Student: Our target is a CENP-V/GFA domain-containing protein from Pleosporineae fungi, possibly just one domain of it, and the binder is a nanobody.

Target sequence: MTDPAPTKPPLPVFDPQNCQTYPASCHCGIVQYSVLLSPPLAESKVVSCNCSICTRNGYLLVYPERSQLQVKSGEEMLRGYSFGRKRNLHRFCGSCGSAVWFDPRMAEFGDAPPDLLGVNVRMLHGVKVEELDVVHVEDTNL

Starting nanobody: DVQLQASGGGSVQAGGSLRLSCVASQNIVGEYLMGWYRQVPGSQRERVALIFGTRINYAGSVEGRFTISRDNAKNSIYLQMNNLKPEDSAVYYCRANELRDYWGQGTQVTVSS

A model of the two together, with the target as the first chain:
């Protein structure tokens, strides 16, 4: 008997007393950015979604607000990819192809706050992927 | 290694104002989580204000009275403290965070009634 795939965990409430910034980059280093997470990544539930783009890109996701991500350099190298209903904008490095985050474009589509990004934690520096608390979710909109 | 130097503390009567400055040794104030904390003897450091990009958070006890700001060209953050109260008396520390914390030496603020 196999358990059903767990549902996506609730978004954590930002706690300024329990937060951490992480430097991040694409593999070639041209795109450099910083991500503020609350709770820190080691205390976060990280989402692995089985949808086609998430599977192919190997996404391990957290969902900070847009304001919790700051591009340091190399923004001009970022490219975008959308498919299906052309809502989510998947950002990747135009030089090395690294999938850095996706932008659900929530404000543009009139979604209620908070205005989130789907950030691929594989690009964060100082992260041991095998130590993450990964929650596997099933996306019916494959 | 990041070094932080806080200054601008002093003594002031209740209702007065002070402006604290914190200078970083590297060009990091636009990229790191930056902040001000304060500590009275025998207590843990308490958050006063944080800044990251355009994101700013204040402790409830100082909201509306204190303003954090940043000047990237001077590698500095500031804390403008208005309508000071005796309970604001503390050593004020600046903080920078990326993966680990870096702390300044602190600057004393004393508010007399």
């Amino acid at each position: 008997m196999t358990d059903p795939a767990p549902t996506k965990p609730p978004l954590p409430v930002f706690d300024p007393q329990n937060c951490q910034t992480y430097p991040a980059s694409c593999h070639c280093g041209i795109v450099q950015y910083s991500v503020l997470l609350s709770p820190p990544l080691a205390e976060s539930k990280v989402v692995s979604c089985n949808c086609s783009i998430c599977t192919r890109n190997g996404y391990l996701l957290v969902y900070p607000e847009r304001s919790q991500l700051q591009v340091k350099s190399g923004e001009e190298m970022l490219r975008g990819y959308s498919f299906g209903r052309k809502r989510n904008l998947h950002r990747f490095c135009g030089s090395c192809g690294s999938a850095v985050w996706f932008d659900p474009r929530m404000a543009e589509f009139g979604d209620a706050p908070p205005d989130l990004l789907g950030v691929n934690v594989r690009m964060l520096h100082g992260v041991k992927v095998e130590e993450l608390d990964v929650v596997h979710v099933e996306d019916t909109n494959l | 290694d990041v070094q932080l130097q806080a200054s601008g503390g002093g003594s002031v009567q209740a209702g007065g104002s002070l402006r604290l400055s914190c200078v970083a040794s590297q060009n990091i104030v636009g990229e790191y989580l930056m902040g001000w904390y304060r500590q009275v003897p025998g207590s843990q450091r308490e958050r006063v204000a944080l800044i990251f990009g355009t994101r700013i958070n204040y402790a409830g006890s100082v909201e509306g009275r204190f303003t954090i700001s940043r000047d990237n060209a001077k590698n500095s953050i500031y804390l403008q403290m208005n309508n000071l109260k005796p309970e604001d008396s503390a050593v004020y520390y600046c903080r920078a965070n990326e993966l680990r914390d870096y702390w300044g030496q602190g600057t004393q603020v004393t508010v007399s009634s």

Where is the site?

Tutor: It covers the target's strand residues Gln20 to Pro23, Ser34 to Leu36 and Leu69 to Lys72, helical Ser67 and Gln68, and loop residues including Phe14, Pro16 and Glu65. Numbering is sequential along each chain, with no antibody scheme. All structures and binding effects here are computed, not measured, and reflect how a prediction rates the interface.

Student: Is the N57D variant predicted to bind more tightly than the starting design?

Tutor: Yes, more tightly. In the binder's CDR2, Asn57 rests against the target's Pro16, and aspartate does the same with an added negative charge. The contacts don't explain the gain. N57D is carried forward.

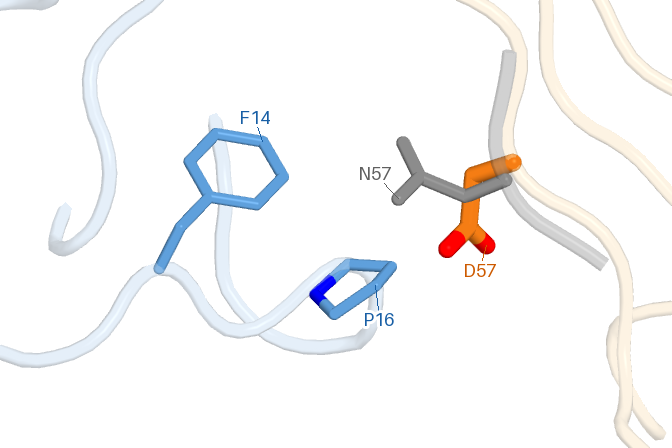
N57D beside the target's Phe14 and Pro16, with the old side chain gray, the new one orange and target residues blue. Throughout, dashed lines are the polar contacts of just the one model drawn; a bond that most other predictions lack is treated as absent in the text.

Student: Should N97D with L99Y be considered a gain-of-binding variant?

Tutor: No, it is predicted to lose heavily. In CDR3, Asn97 hydrogen-bonds to the target's Thr21, while Leu99 bonds through its backbone to Gln20 and Thr21 and lies against Tyr22 and Pro23. The variant has no reliable placement, and this pair alone cannot tell us which substitution is responsible.

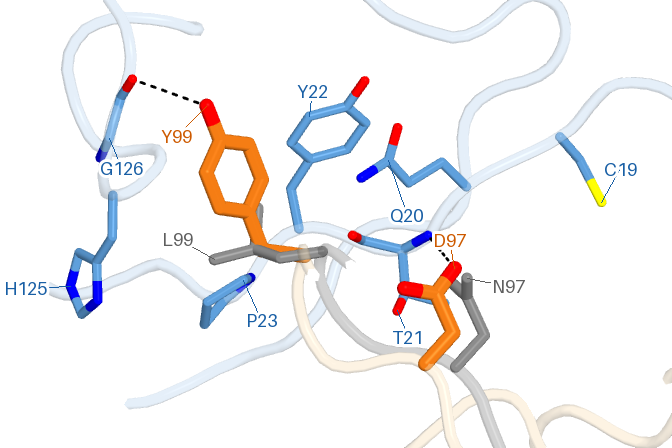
N97D and L99Y with the target's Cys19 to Pro23, His125 and Gly126.

Student: How would you rate R55T?

Tutor: Very harmful, most likely. Arg55 in CDR2 forms a salt bridge with the target's Glu65, hydrogen-bonds to Ser67 and touches Phe14 and Gln68. With threonine, the binding position becomes uncertain, plausibly because a short, neutral side chain cannot span those partners.

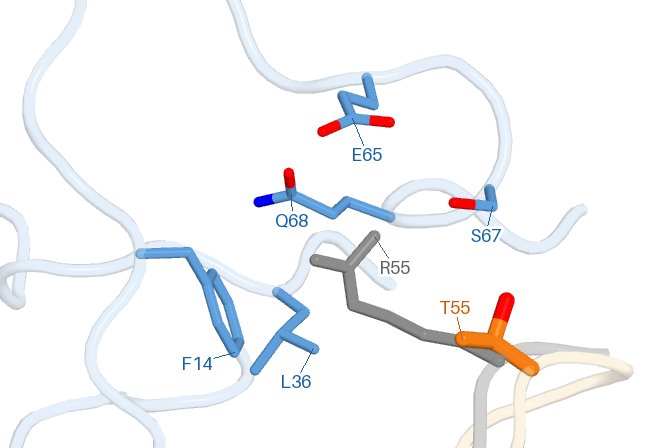
R55T with the target's Phe14, Glu65, Ser67 and Gln68.

Student: Does R55Q bind more tightly than the best design so far?

Tutor: No, far less tightly in the prediction, again without a dependable arrangement. Glutamine is longer than threonine and can donate hydrogen bonds, but has no charge to pair with the target's Glu65. Polarity alone seems insufficient.

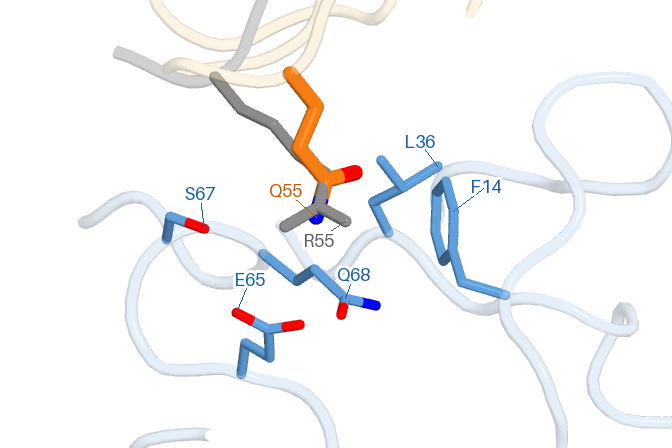
R55Q with the target's Phe14, Glu65, Ser67 and Gln68.

Student: Does combining F52W and R55H gain binding?

Tutor: No, a large loss is expected. Phe52 in CDR2 sits among the target's Thr21, Ser34, Leu36, Gln68 and Gln70, and the variant finds no convincing fit. Tryptophan might crowd that patch, but replacing Arg55 with a shorter, mostly neutral histidine could account for the loss by itself.

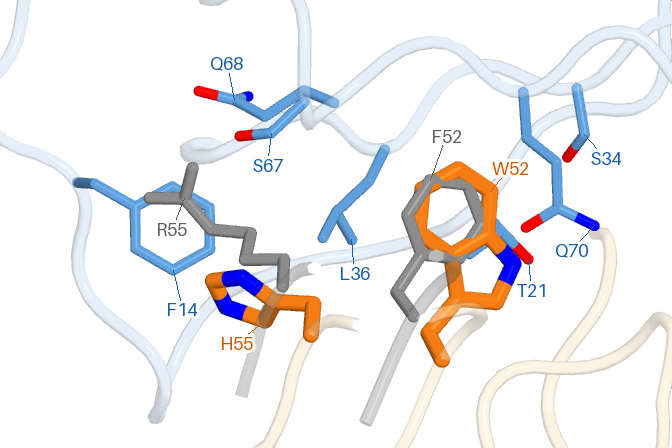
F52W and R55H with the target's Phe14, Thr21, Ser34, Leu36, Ser67, Gln68 and Gln70.

Student: What is your rating of L33K?

Tutor: Very harmful, according to the prediction. Leu33 in CDR1 only grazes the target's Cys19, Thr21 and Leu36, yet the lysine variant cannot be placed with confidence. Perhaps a charge is costly beside these uncharged residues, or leucine supports the binder's own loops.

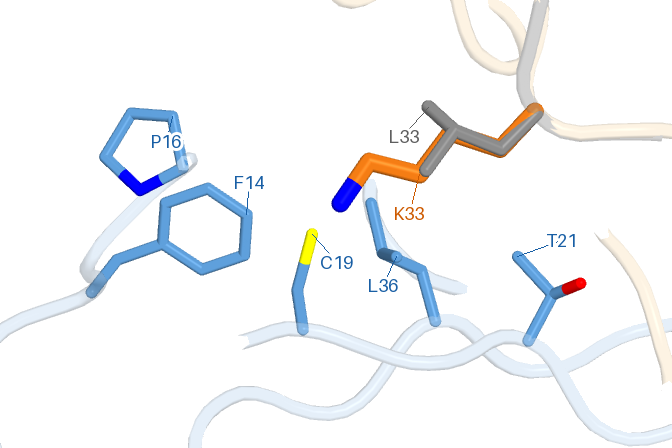
L33K laid onto the earlier design's pose, near the target's Cys19, Thr21 and Leu36.

Student: Is binding tighter with L50M and L99D together?

Tutor: No, it is predicted to be weaker. Leu50 in CDR2 touches the target's Pro16, and methionine adds Phe14 and Cys19. Asp99 keeps the backbone bonds to Gln20 and Thr21 but loses leucine's contact with Tyr22 and Pro23. Losing that nonpolar contact may outweigh anything methionine offers, though neither substitution is isolated.

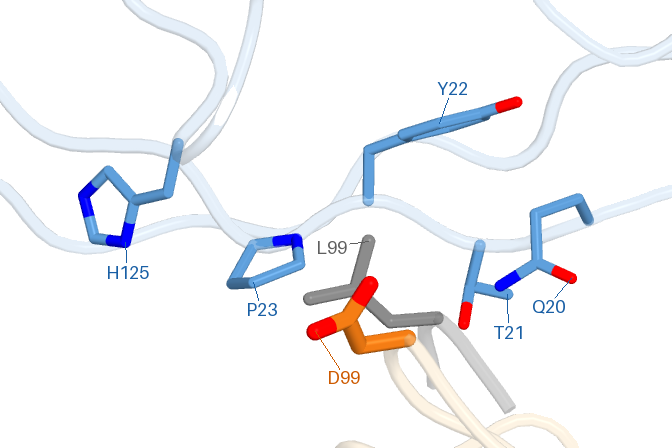
L99D with the target's Gln20 to Pro23 and His125.

Student: Would L50M with F52G count as a gain?

Tutor: No, it is a large predicted loss, with no trustworthy model of the complex. Glycine removes the ring that meets the target's Leu36 and its neighbours, and may loosen CDR2. That seems the likelier cause, since the previous variant still settles on the target with Met50.

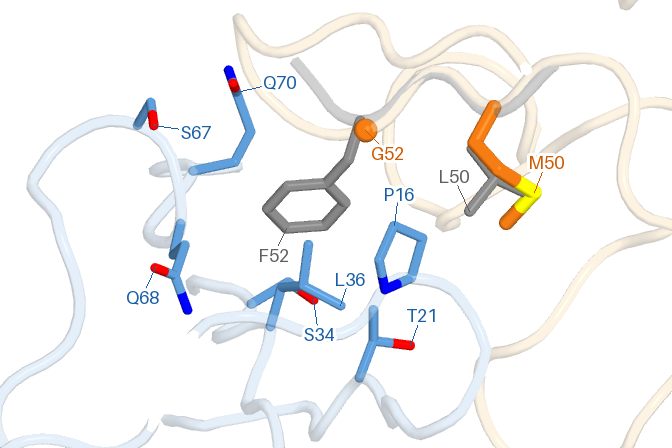
F52G and L50M laid onto the earlier design's pose, near the target's Pro16, Thr21, Ser34, Leu36, Gln68 and Gln70.

Student: How do L33V and F52I rate together?

Tutor: Very harmful, most likely, and the binder's position is left unresolved. Both substitutions stay hydrophobic but bring in smaller side chains that branch near the backbone. They may fill the space around the target's Thr21 and Leu36 poorly, though their effects cannot be separated.

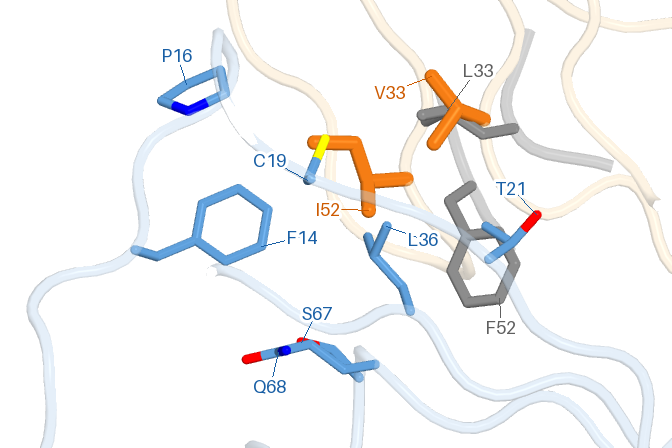
L33V and F52I laid onto the earlier design's pose, near the target's Cys19, Thr21, Leu36 and Gln68.

Student: Does N97D alone tighten binding?

Tutor: No, predicted binding is much weaker, with no credible placement. Asn97 bonds to both the side chain and backbone of the target's Thr21. Aspartate has nearly the same shape but swaps the amide's hydrogen-bond donor for a negative charge, which probably disrupts that network. This substitution could explain the earlier loss with L99Y on its own.

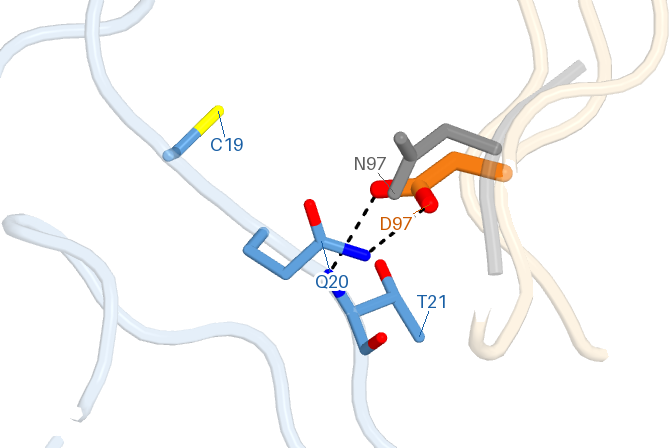
N97D with the target's Cys19, Gln20 and Thr21.

Student: Should E98Q be considered a gain-of-binding variant?

Tutor: Yes, it is predicted to gain binding. Glu98 in CDR3 touches the target's Pro23, hydrogen-bonds to Ser34 and forms a salt bridge with Lys72. Glutamine gives up the bridge, keeps the other two and adds contact with Thr21 and Tyr22. The binder's Glu31 also gains a backbone hydrogen bond to Ser34. A neutral amide may sit more comfortably against these strands. E98Q joins N57D in the best design so far.

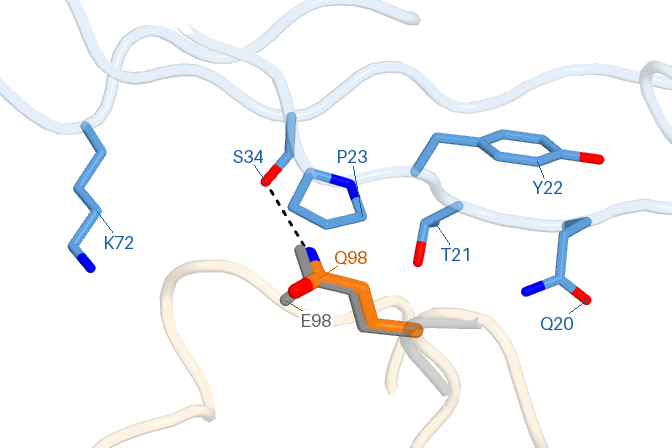
E98Q with the target's Gln20 to Pro23, Ser34 and Lys72.

Student: Rate N97F combined with L99F.

Tutor: Very harmful, most likely, with no well-defined complex. Phenylalanine at 97 cannot make asparagine's side-chain hydrogen bonding to the target's Thr21, and two bulky rings might displace the backbone from Gln20 and Thr21. Neither can be blamed individually.

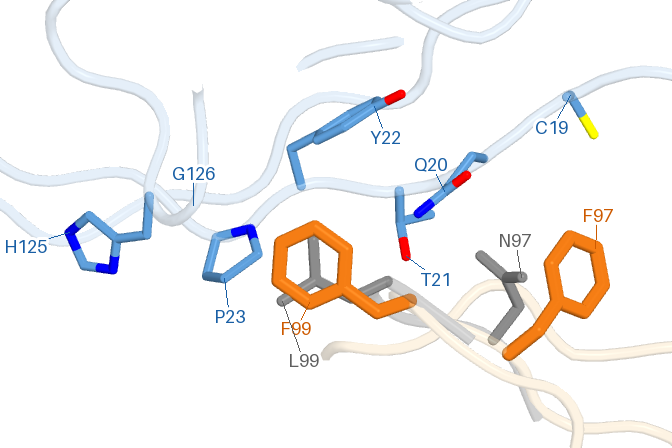
N97F and L99F with the target's Cys19 to Pro23, His125 and Gly126.

Student: Does E31Y with R55N bind more tightly than the best design so far?

Tutor: No, it is modelled as far weaker. Glu31 in CDR1 now has a salt bridge with the target's Lys72. Tyrosine loses it, while keeping contact with Lys72 and the backbone bond to Ser34. Asn55 merely brushes Ser67 and Gln68, losing arginine's bridge to Glu65 and hydrogen bond to Ser67. Either missing charge pair could contribute.

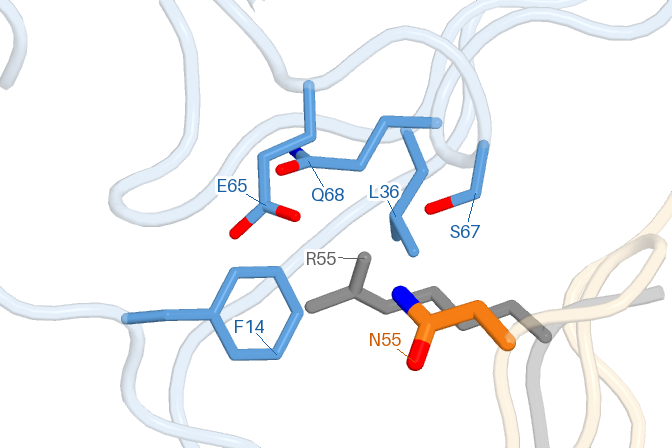
R55N with the target's Phe14, Glu65, Ser67 and Gln68.

Student: Is R55L a gain?

Tutor: No, it is expected to lose binding, though less severely than the other variants at 55. Leucine rests against the target's Ser67, but the salt bridge, the hydrogen bond and the contacts with Phe14 and Gln68 disappear. A hydrophobic side chain seems to replace only part of what arginine does.

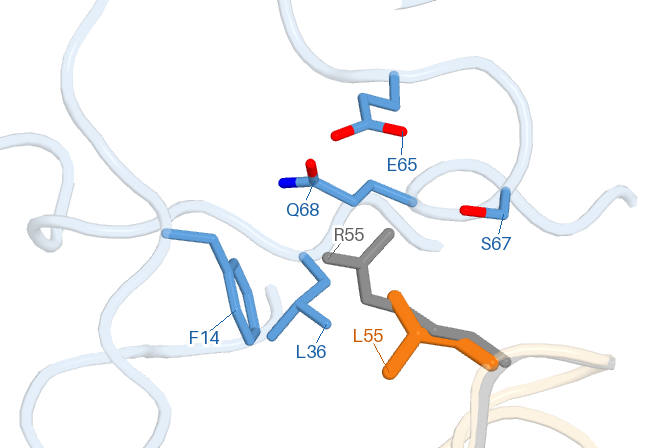
R55L with the target's Phe14, Glu65, Ser67 and Gln68.

Student: How would you rate L50R?

Tutor: Very harmful, in the prediction. Like leucine, arginine touches the target's Pro16, and it adds a hydrogen bond to that residue's backbone. However, the binder's framework residue Arg47 loses its own contact with Pro16. A long, charged side chain may crowd this nonpolar spot or repel Arg47.

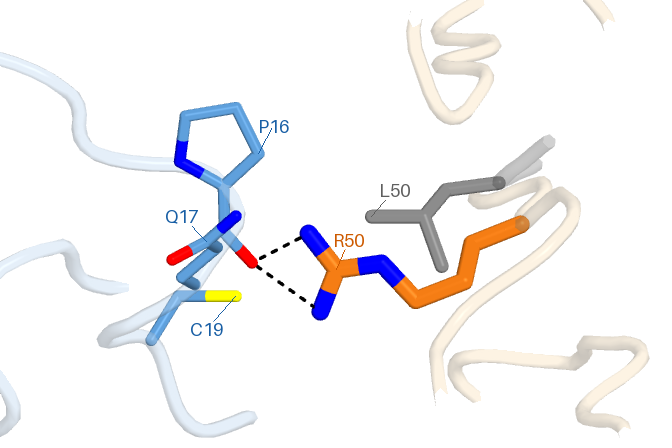
L50R with the target's Pro16, Gln17 and Cys19.

Student: Is binding tighter with E31D and R100K together?

Tutor: Yes, it is predicted to be tighter. Asp31 keeps glutamate's salt bridge with the target's Lys72 and backbone bond to Ser34. Lys100 in CDR3, like the arginine before it, only skims Gln20. Both preserve charge, and the unchanged contacts neither explain the gain nor show which substitution matters. Both are kept.

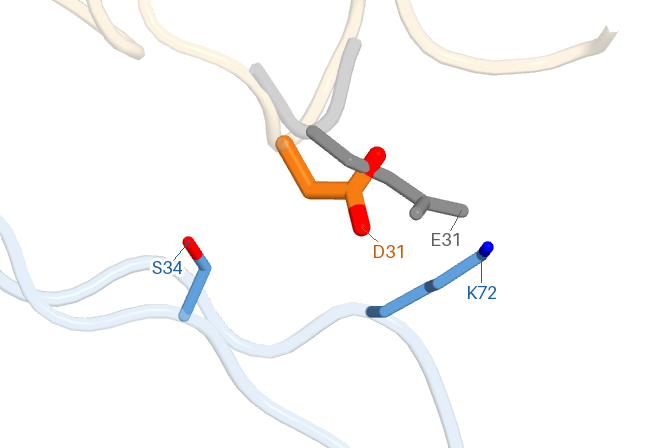
E31D with the target's Ser34 and Lys72.

Student: Which design is best overall?

Tutor: The one carrying E31D, N57D, E98Q and R100K. Its interface is confidently modelled, and its predicted binding is far better than that of the start.

Final sequence: DVQLQASGGGSVQAGGSLRLSCVASQNIVGDYLMGWYRQVPGSQRERVALIFGTRIDYAGSVEGRFTISRDNAKNSIYLQMNNLKPEDSAVYYCRANQLKDYWGQGTQVTVSS

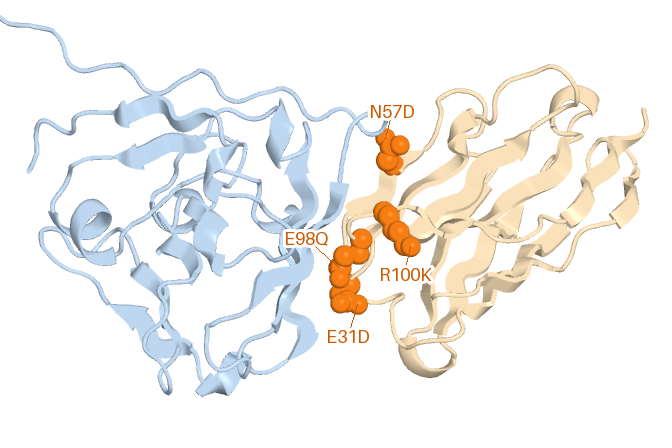
The final complex, with the target pale blue, the binder pale orange and side chains that differ from the start as orange spheres.

Student: So what does this target want from a binder?

Tutor: The predictions favor a CDR3 fitted against the target's Gln20 to Pro23 strand, with Asn97 hydrogen-bonding to Thr21, neutral Gln98 bonding to Ser34, and Leu99 supplying backbone bonds and nonpolar contact. In CDR2 they favor a long, positive Arg55 reaching Glu65 and Ser67, with Leu50 and Asp57 beside Pro16. An acidic residue at 31 pairs with Lys72. Phe52 is worth keeping over the Leu36 patch, although its replacements all come with a second substitution.

They argue against replacing Arg55, making position 97 acidic, or putting a positive charge at 33 or 50, and more tentatively against aspartate or aromatic rings at 99. Every predicted gain comes from conservative substitutions around an intact set of Phe52, Arg55, Asn97 and Leu99.